Client: The target is Modifier of suppressor tRNAs: MKHDAILKNSSPYPFNENKALGYVFCDTKNRFNDGEQIVTSFIIEYIRDYNDVTTHIVTKSGTVYKLVYGDMQDNSDV

The starting nanobody, numbered sequentially like the target, is: ELQLVESGGGLVQAGGSLTVSCAASGFTFSSYVMGWSRQAPGKERELVAMIAGDGSADYADTVEGRFTISRDNAKNTLYLQMNSLKPEDTAMYYCVAFRVPPDGSISMNPLYWGQGTQVTVSG

Modelled complex:
């Protein structure tokens, strides 16, 4: 699935669990630098693989994030 | 260019109430998510409340139910009403502005900071 950015080590945003808190990478919309901690806009769709693992989220604005977990020292490529 | 100036801090007894204000200079106040961040001596800064241009507000668990954030976009002013104050609320309170791209996502690194207003809760 195509994505607009990578969101690393995301979790539900404690202030509003309909949003995600995480570290953005490879932002094709040029909104943020790699490694910035962000809060997404409201999540409208969770995309899961056949093992029921969420792999992507879609926000109300239409932005698609690929969810990645790992060491923050990894230099993830797009 | 946005400039942020806080006021209204002071000394208050535990259980008391206080309102702090932040005056913003700039014609784009309504396009920012505004917030209050606090820093107690020797502690890291803590975001306690955020409010979007449409008035939607979010709070840290440590203050929810006691603090109310509000904004007046016509007056370019941000408010924090603090009730049931505790000694652990003692901190320098900073007005902060977050840049919000058109899609509504928010960088958690504030773009603008005020100079702060001291709130001291005794007792």

Consultant: Every structure and binding effect here is a computer prediction rather than a measurement.

Client: What does R99S do to the binder?

Consultant: It is disfavored by the calculation. R99, in CDR3, hydrogen-bonds to the backbone of the target's R31. Serine, probably too short to reach, makes no lasting contact. The starting design remains the reference, our best so far.

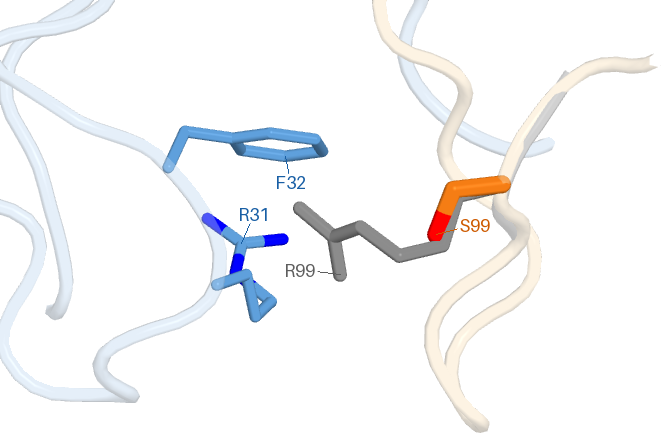
R99S is shown with the old side chain in gray, the new one in orange, and target residues R31 and F32 in blue. Each close-up shows one of several predicted models, with close polar atoms joined by dashes; the text follows the consensus of the predictions, so the two can differ.

Client: What about D58I, R99Y and S105Y together?

Consultant: The calculation strongly disfavors this mutant. In the reference, D58 in CDR2 rests against target F15, R99 and S105 hydrogen-bond to target R31, and S105 also touches target F32 and T40. The mutant has no reliable pose. Tyrosine may crowd the space serine fits, but no single swap can be blamed.

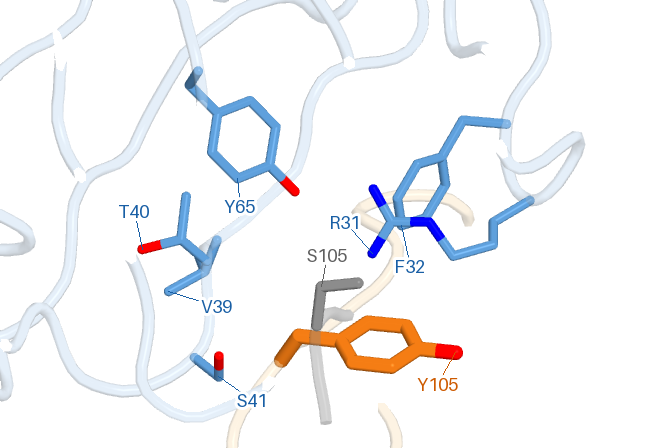
S105Y is shown with target residues including R31, F32 and T40.

Client: And D58F with D103T?

Consultant: That pair is also strongly disfavored. It replaces the aspartate against target F15 and removes the charge behind the salt bridge from D103, in CDR3, to target R31. Losing that bridge is a plausible cost, though the mutant cannot be placed with confidence.

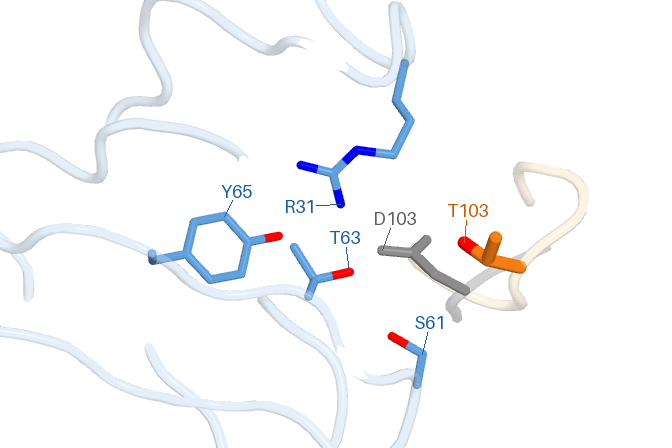
D103T is overlaid on the reference pose beside target R31, S61, T63 and Y65.

Client: How do P101V and I106V fare?

Consultant: They are favored by the calculation, and both enter the reference. These CDR3 positions keep their contacts: V101 lies against target R31 and F32, and V106 hydrogen-bonds backbone to backbone with target V39. Elsewhere, D58 gains a salt bridge to target K19, while S105 loses its hydrogen bond to target R31. The valines may let the loop settle differently, but their contributions cannot be separated.

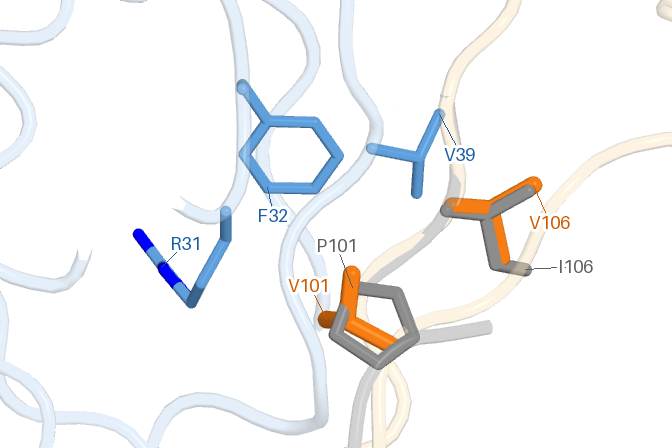
P101V and I106V appear with target R31, F32 and V39.

Client: What happens with V101T and S105L?

Consultant: This mutant is strongly disfavored. Both original residues touch target F32, and no dependable pose emerges once they change. Threonine may put a hydroxyl where a nonpolar surface fits better, or leucine may be too bulky at 105.

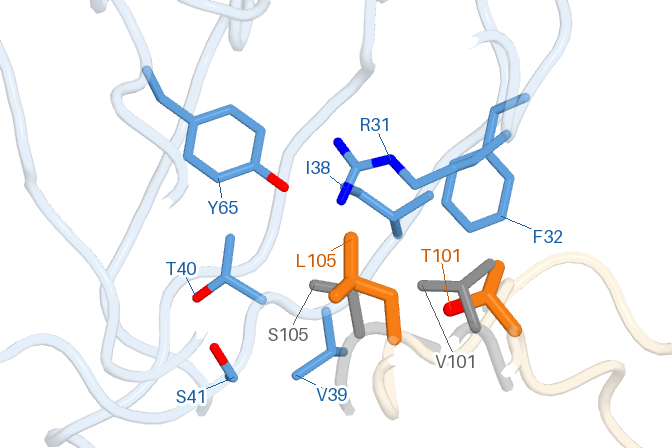
V101T and S105L appear among target residues including R31, F32 and I38.

Client: How about S56D and D58K, in CDR2?

Consultant: The calculation disfavors them. Position 56 goes from no stable contact to grazing target F15. K58 still leans on F15, but the salt bridge to target K19 is gone, as expected between like charges. The binder also loses A60's contact with F15 and D103's hydrogen bonds to target S41 and T63.

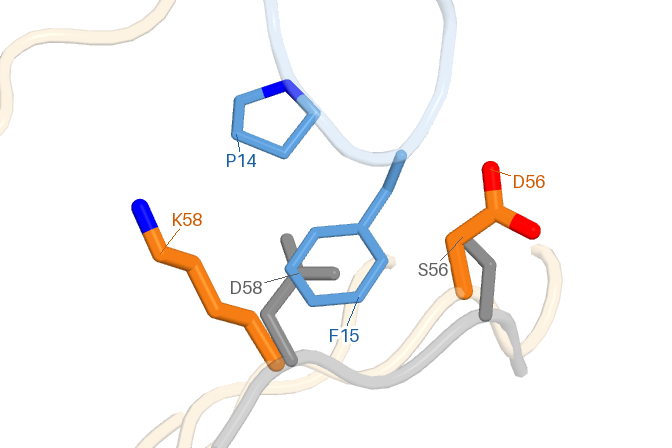
S56D and D58K are shown near target P14 and F15, with the old binder overlaid on the new pose.

Client: And D58E alone?

Consultant: This swap is favored and joins the reference. Glutamate keeps the contact with target F15 and the bridge to K19, and adds a hydrogen bond to target N16. The binder's M50 now meets F15 too. The extra methylene probably gives the same charge a better reach.

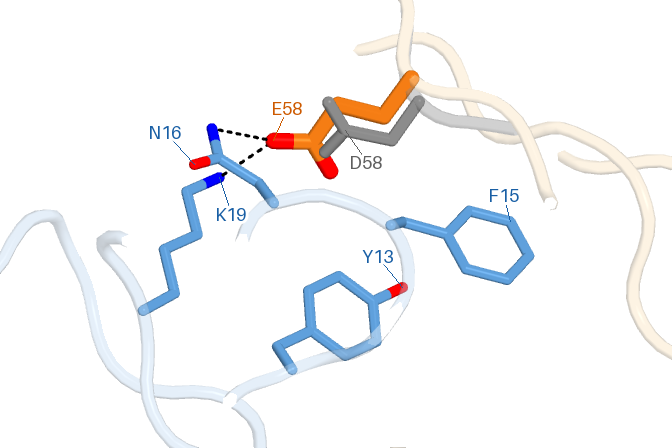
D58E is shown with target Y13, F15, N16 and K19.

Client: What do M108P and N109E do?

Consultant: They are heavily disfavored by the calculation, leaving the pose uncertain. In the reference's CDR3, N109 only brushes target Q37, but M108 pairs with Q37 backbone to backbone and lies along the target strand through I38 and V39. Proline lacks an amide hydrogen and suits strands poorly, so it is the likelier cause, although neither swap is tested alone.

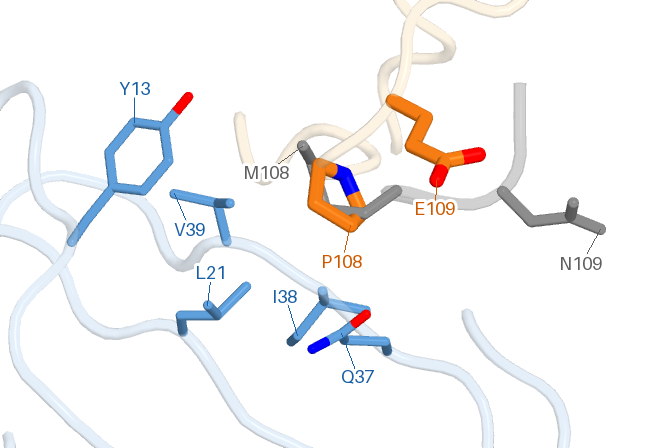
M108P and N109E appear with target residues including Q37, I38 and V39.

Client: What about S105R with S107R?

Consultant: The calculation strongly disfavors the pair. Both serines sit against target F32, and S107 hydrogen-bonds to target E36. The mutant yields no trustworthy arrangement. Arginines may be too large here, and would bring positive charge close to target R31.

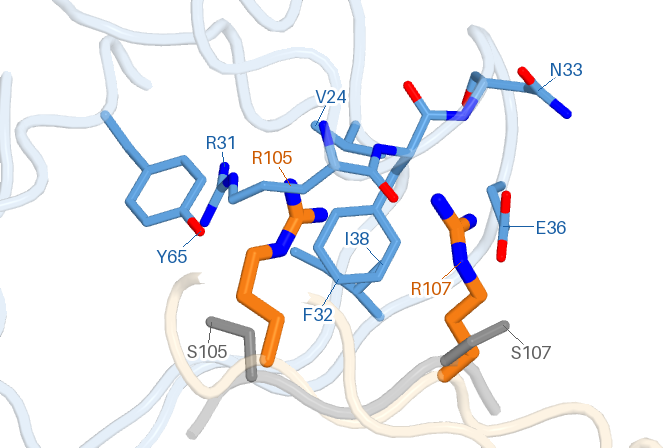
S105R and S107R are overlaid on the reference pose near target residues including R31, F32 and E36.

Client: How does E58A compare?

Consultant: It is disfavored, so E58 stays. Alanine still touches target F15 but gives up the hydrogen bond to N16 and the salt bridge to K19. As a lone swap, it suggests that the carboxylate contributes something beyond simple contact with the ring.

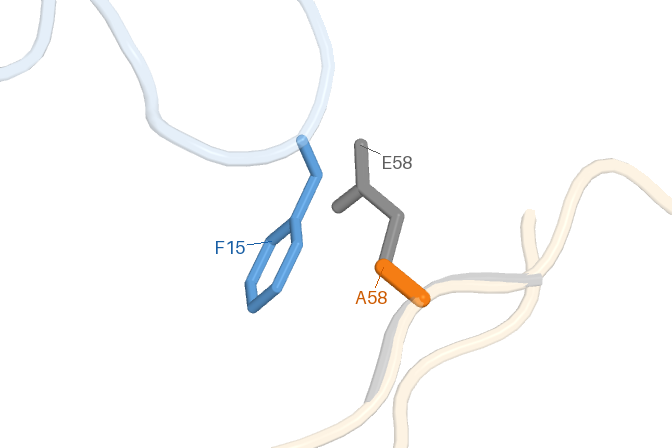
E58A is shown beside target F15, with the old binder overlaid on the new pose.

Client: And Y59W, S105T and N109R together?

Consultant: This mutant is favored by the calculation and becomes the reference. T105 keeps serine's contact with target F32, adds one with I38, and hydrogen-bonds to target R31. E58 also settles against target N16. Positions 59 and 109 still only skim target F15 and Q37, respectively. Threonine, which keeps a hydroxyl while adding a methyl, offers the most visible explanation, but the gain belongs to the swaps as a group.

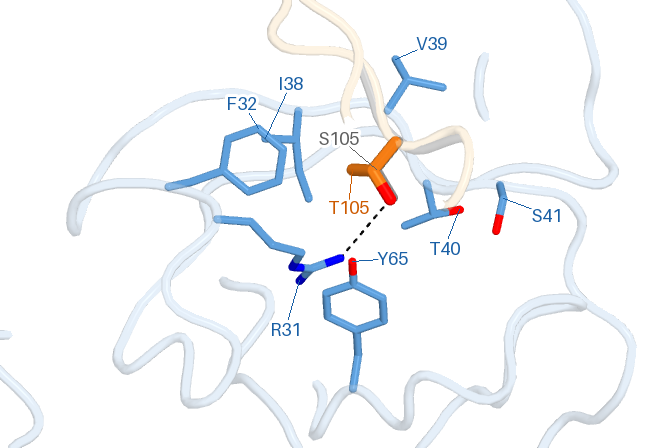
S105T appears among target residues including R31, F32 and I38.

Client: What comes of E58H and L111N?

Consultant: They are strongly disfavored. H58 touches target P14 and F15 but lacks glutamate's links to N16 and K19. The binder's framework residues L47 and A60 lose contact with F15, and V101 with target R31. Position 111, in CDR3, has no persistent contact either way, which points toward 58 without excluding an effect on loop shape.

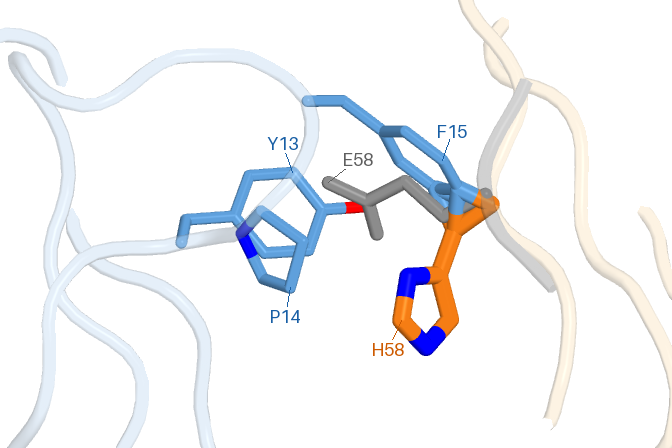
E58H is shown with target Y13, P14 and F15, with the old binder overlaid on the new pose.

Client: What about Y32H with W59Y?

Consultant: The calculation favors this pair, and both carry forward. Position 32, in CDR1, has no stable target contact before or after, and the restored Y59 grazes target F15 just as tryptophan does. The contacts do not explain the gain.

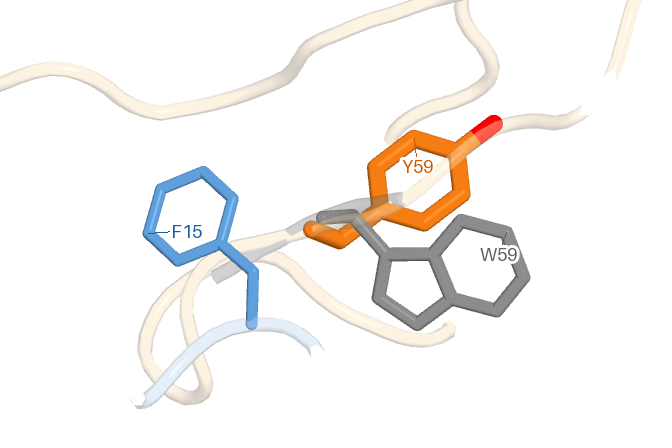
W59Y appears beside target F15.

Client: How do E58Y and V106I fare?

Consultant: They are disfavored by a wide margin. I106 keeps the backbone bond to target V39 and adds packing against it. Y58, however, retains only target F15, losing N16 and K19, while the binder's L47 and A60 come away from F15. An aromatic ring at 58 appears to be a poor substitute for the acid.

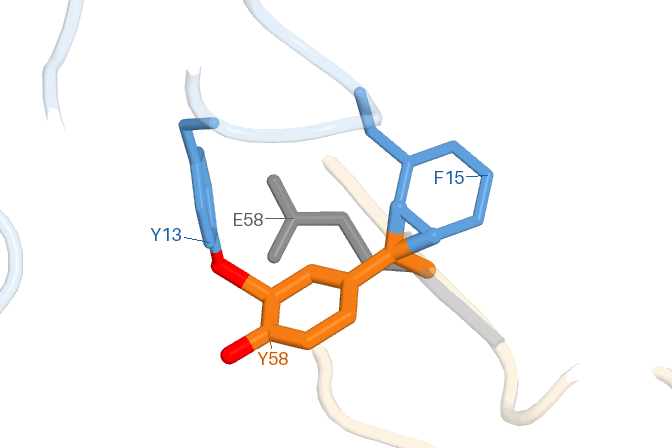
E58Y is shown with target Y13 and F15, with the old binder overlaid on the new pose.

Client: And Y59P, D103N and T105S?

Consultant: This combination is strongly disfavored, with no convincing pose. In the reference, D103 bridges to target R31 and touches S61, and asparagine removes its charge. Serine drops the methyl of T105, which lies against target F32 and I38, though earlier references accommodate serine. Y59 hardly meets the target, but proline could distort the binder's backbone. Any of these may contribute.

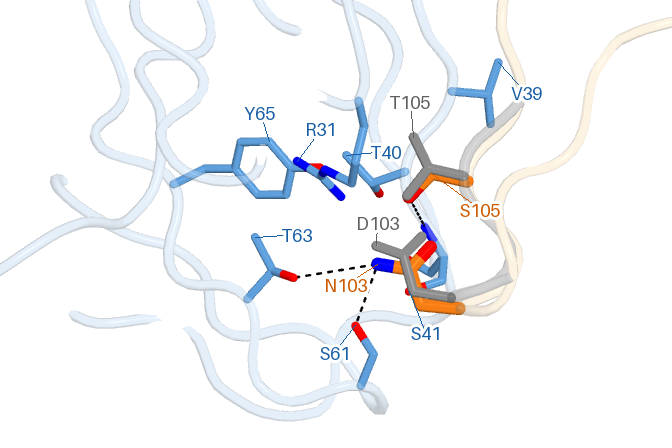
D103N and T105S appear with target residues including R31, T40 and S61.

Client: What do R99G and D103P do?

Consultant: The calculation strongly disfavors them, and the reference stands. There, R99 bonds to the backbone of target R31, rests on F32 and forms a salt bridge with E36, while D103 pairs with R31's charge. The mutant's placement is unresolved. It removes both charges, and glycine and proline could also reshape the loop.

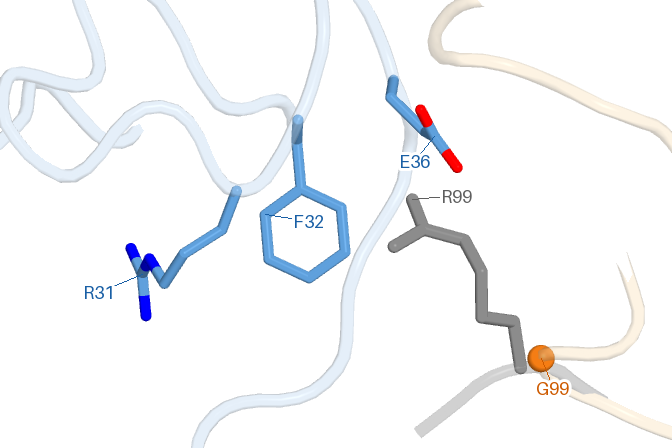
R99G is overlaid on the reference pose near target R31, F32 and E36.

Client: Which design comes out best overall?

Consultant: The one carrying Y32H, D58E, P101V, S105T, I106V and N109R. It is strongly favored over the start, and its interface is predicted with confidence.

Its sequence is: ELQLVESGGGLVQAGGSLTVSCAASGFTFSSHVMGWSRQAPGKERELVAMIAGDGSAEYADTVEGRFTISRDNAKNTLYLQMNSLKPEDTAMYYCVAFRVVPDGTVSMRPLYWGQGTQVTVSG

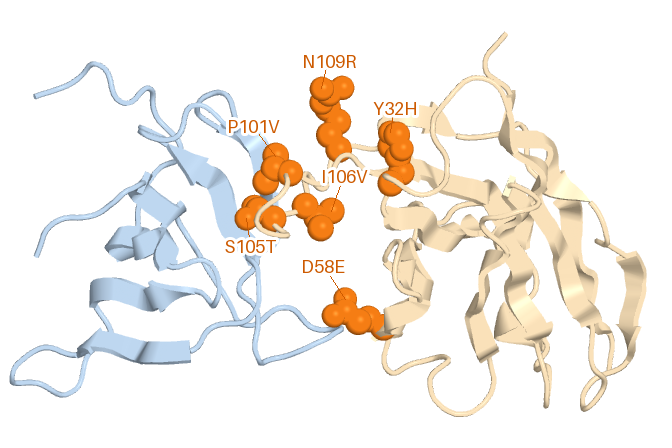
The whole final complex shows the target in pale blue and the binder in pale orange, with side chains that differ from the start as orange spheres.

Client: What does this target want from a binder?

Consultant: The predictions favor engaging two patches. At the target's F15, N16 and K19, they prefer an acid at binder position 58, with glutamate ahead of both aspartate and alanine in single swaps. The binder's L47, M50 and A60 supply nonpolar contact around F15.

At the other patch, CDR3 pairs with the target strand at Q37 and V39 through the backbones of M108 and V106. Around target R31, F32 and E36, the favored binder has arginine at 99, a compact nonpolar valine at 101, aspartate at 103, and small hydroxyl side chains at 105 and 107. Of these, only R99 is tested alone, so the others are less certain.

The predictions argue against removing the charges at 58, 99 or 103, putting bulky residues at 105 or 107, and introducing proline at 59, 103 or 108, though most of that evidence comes from combined swaps.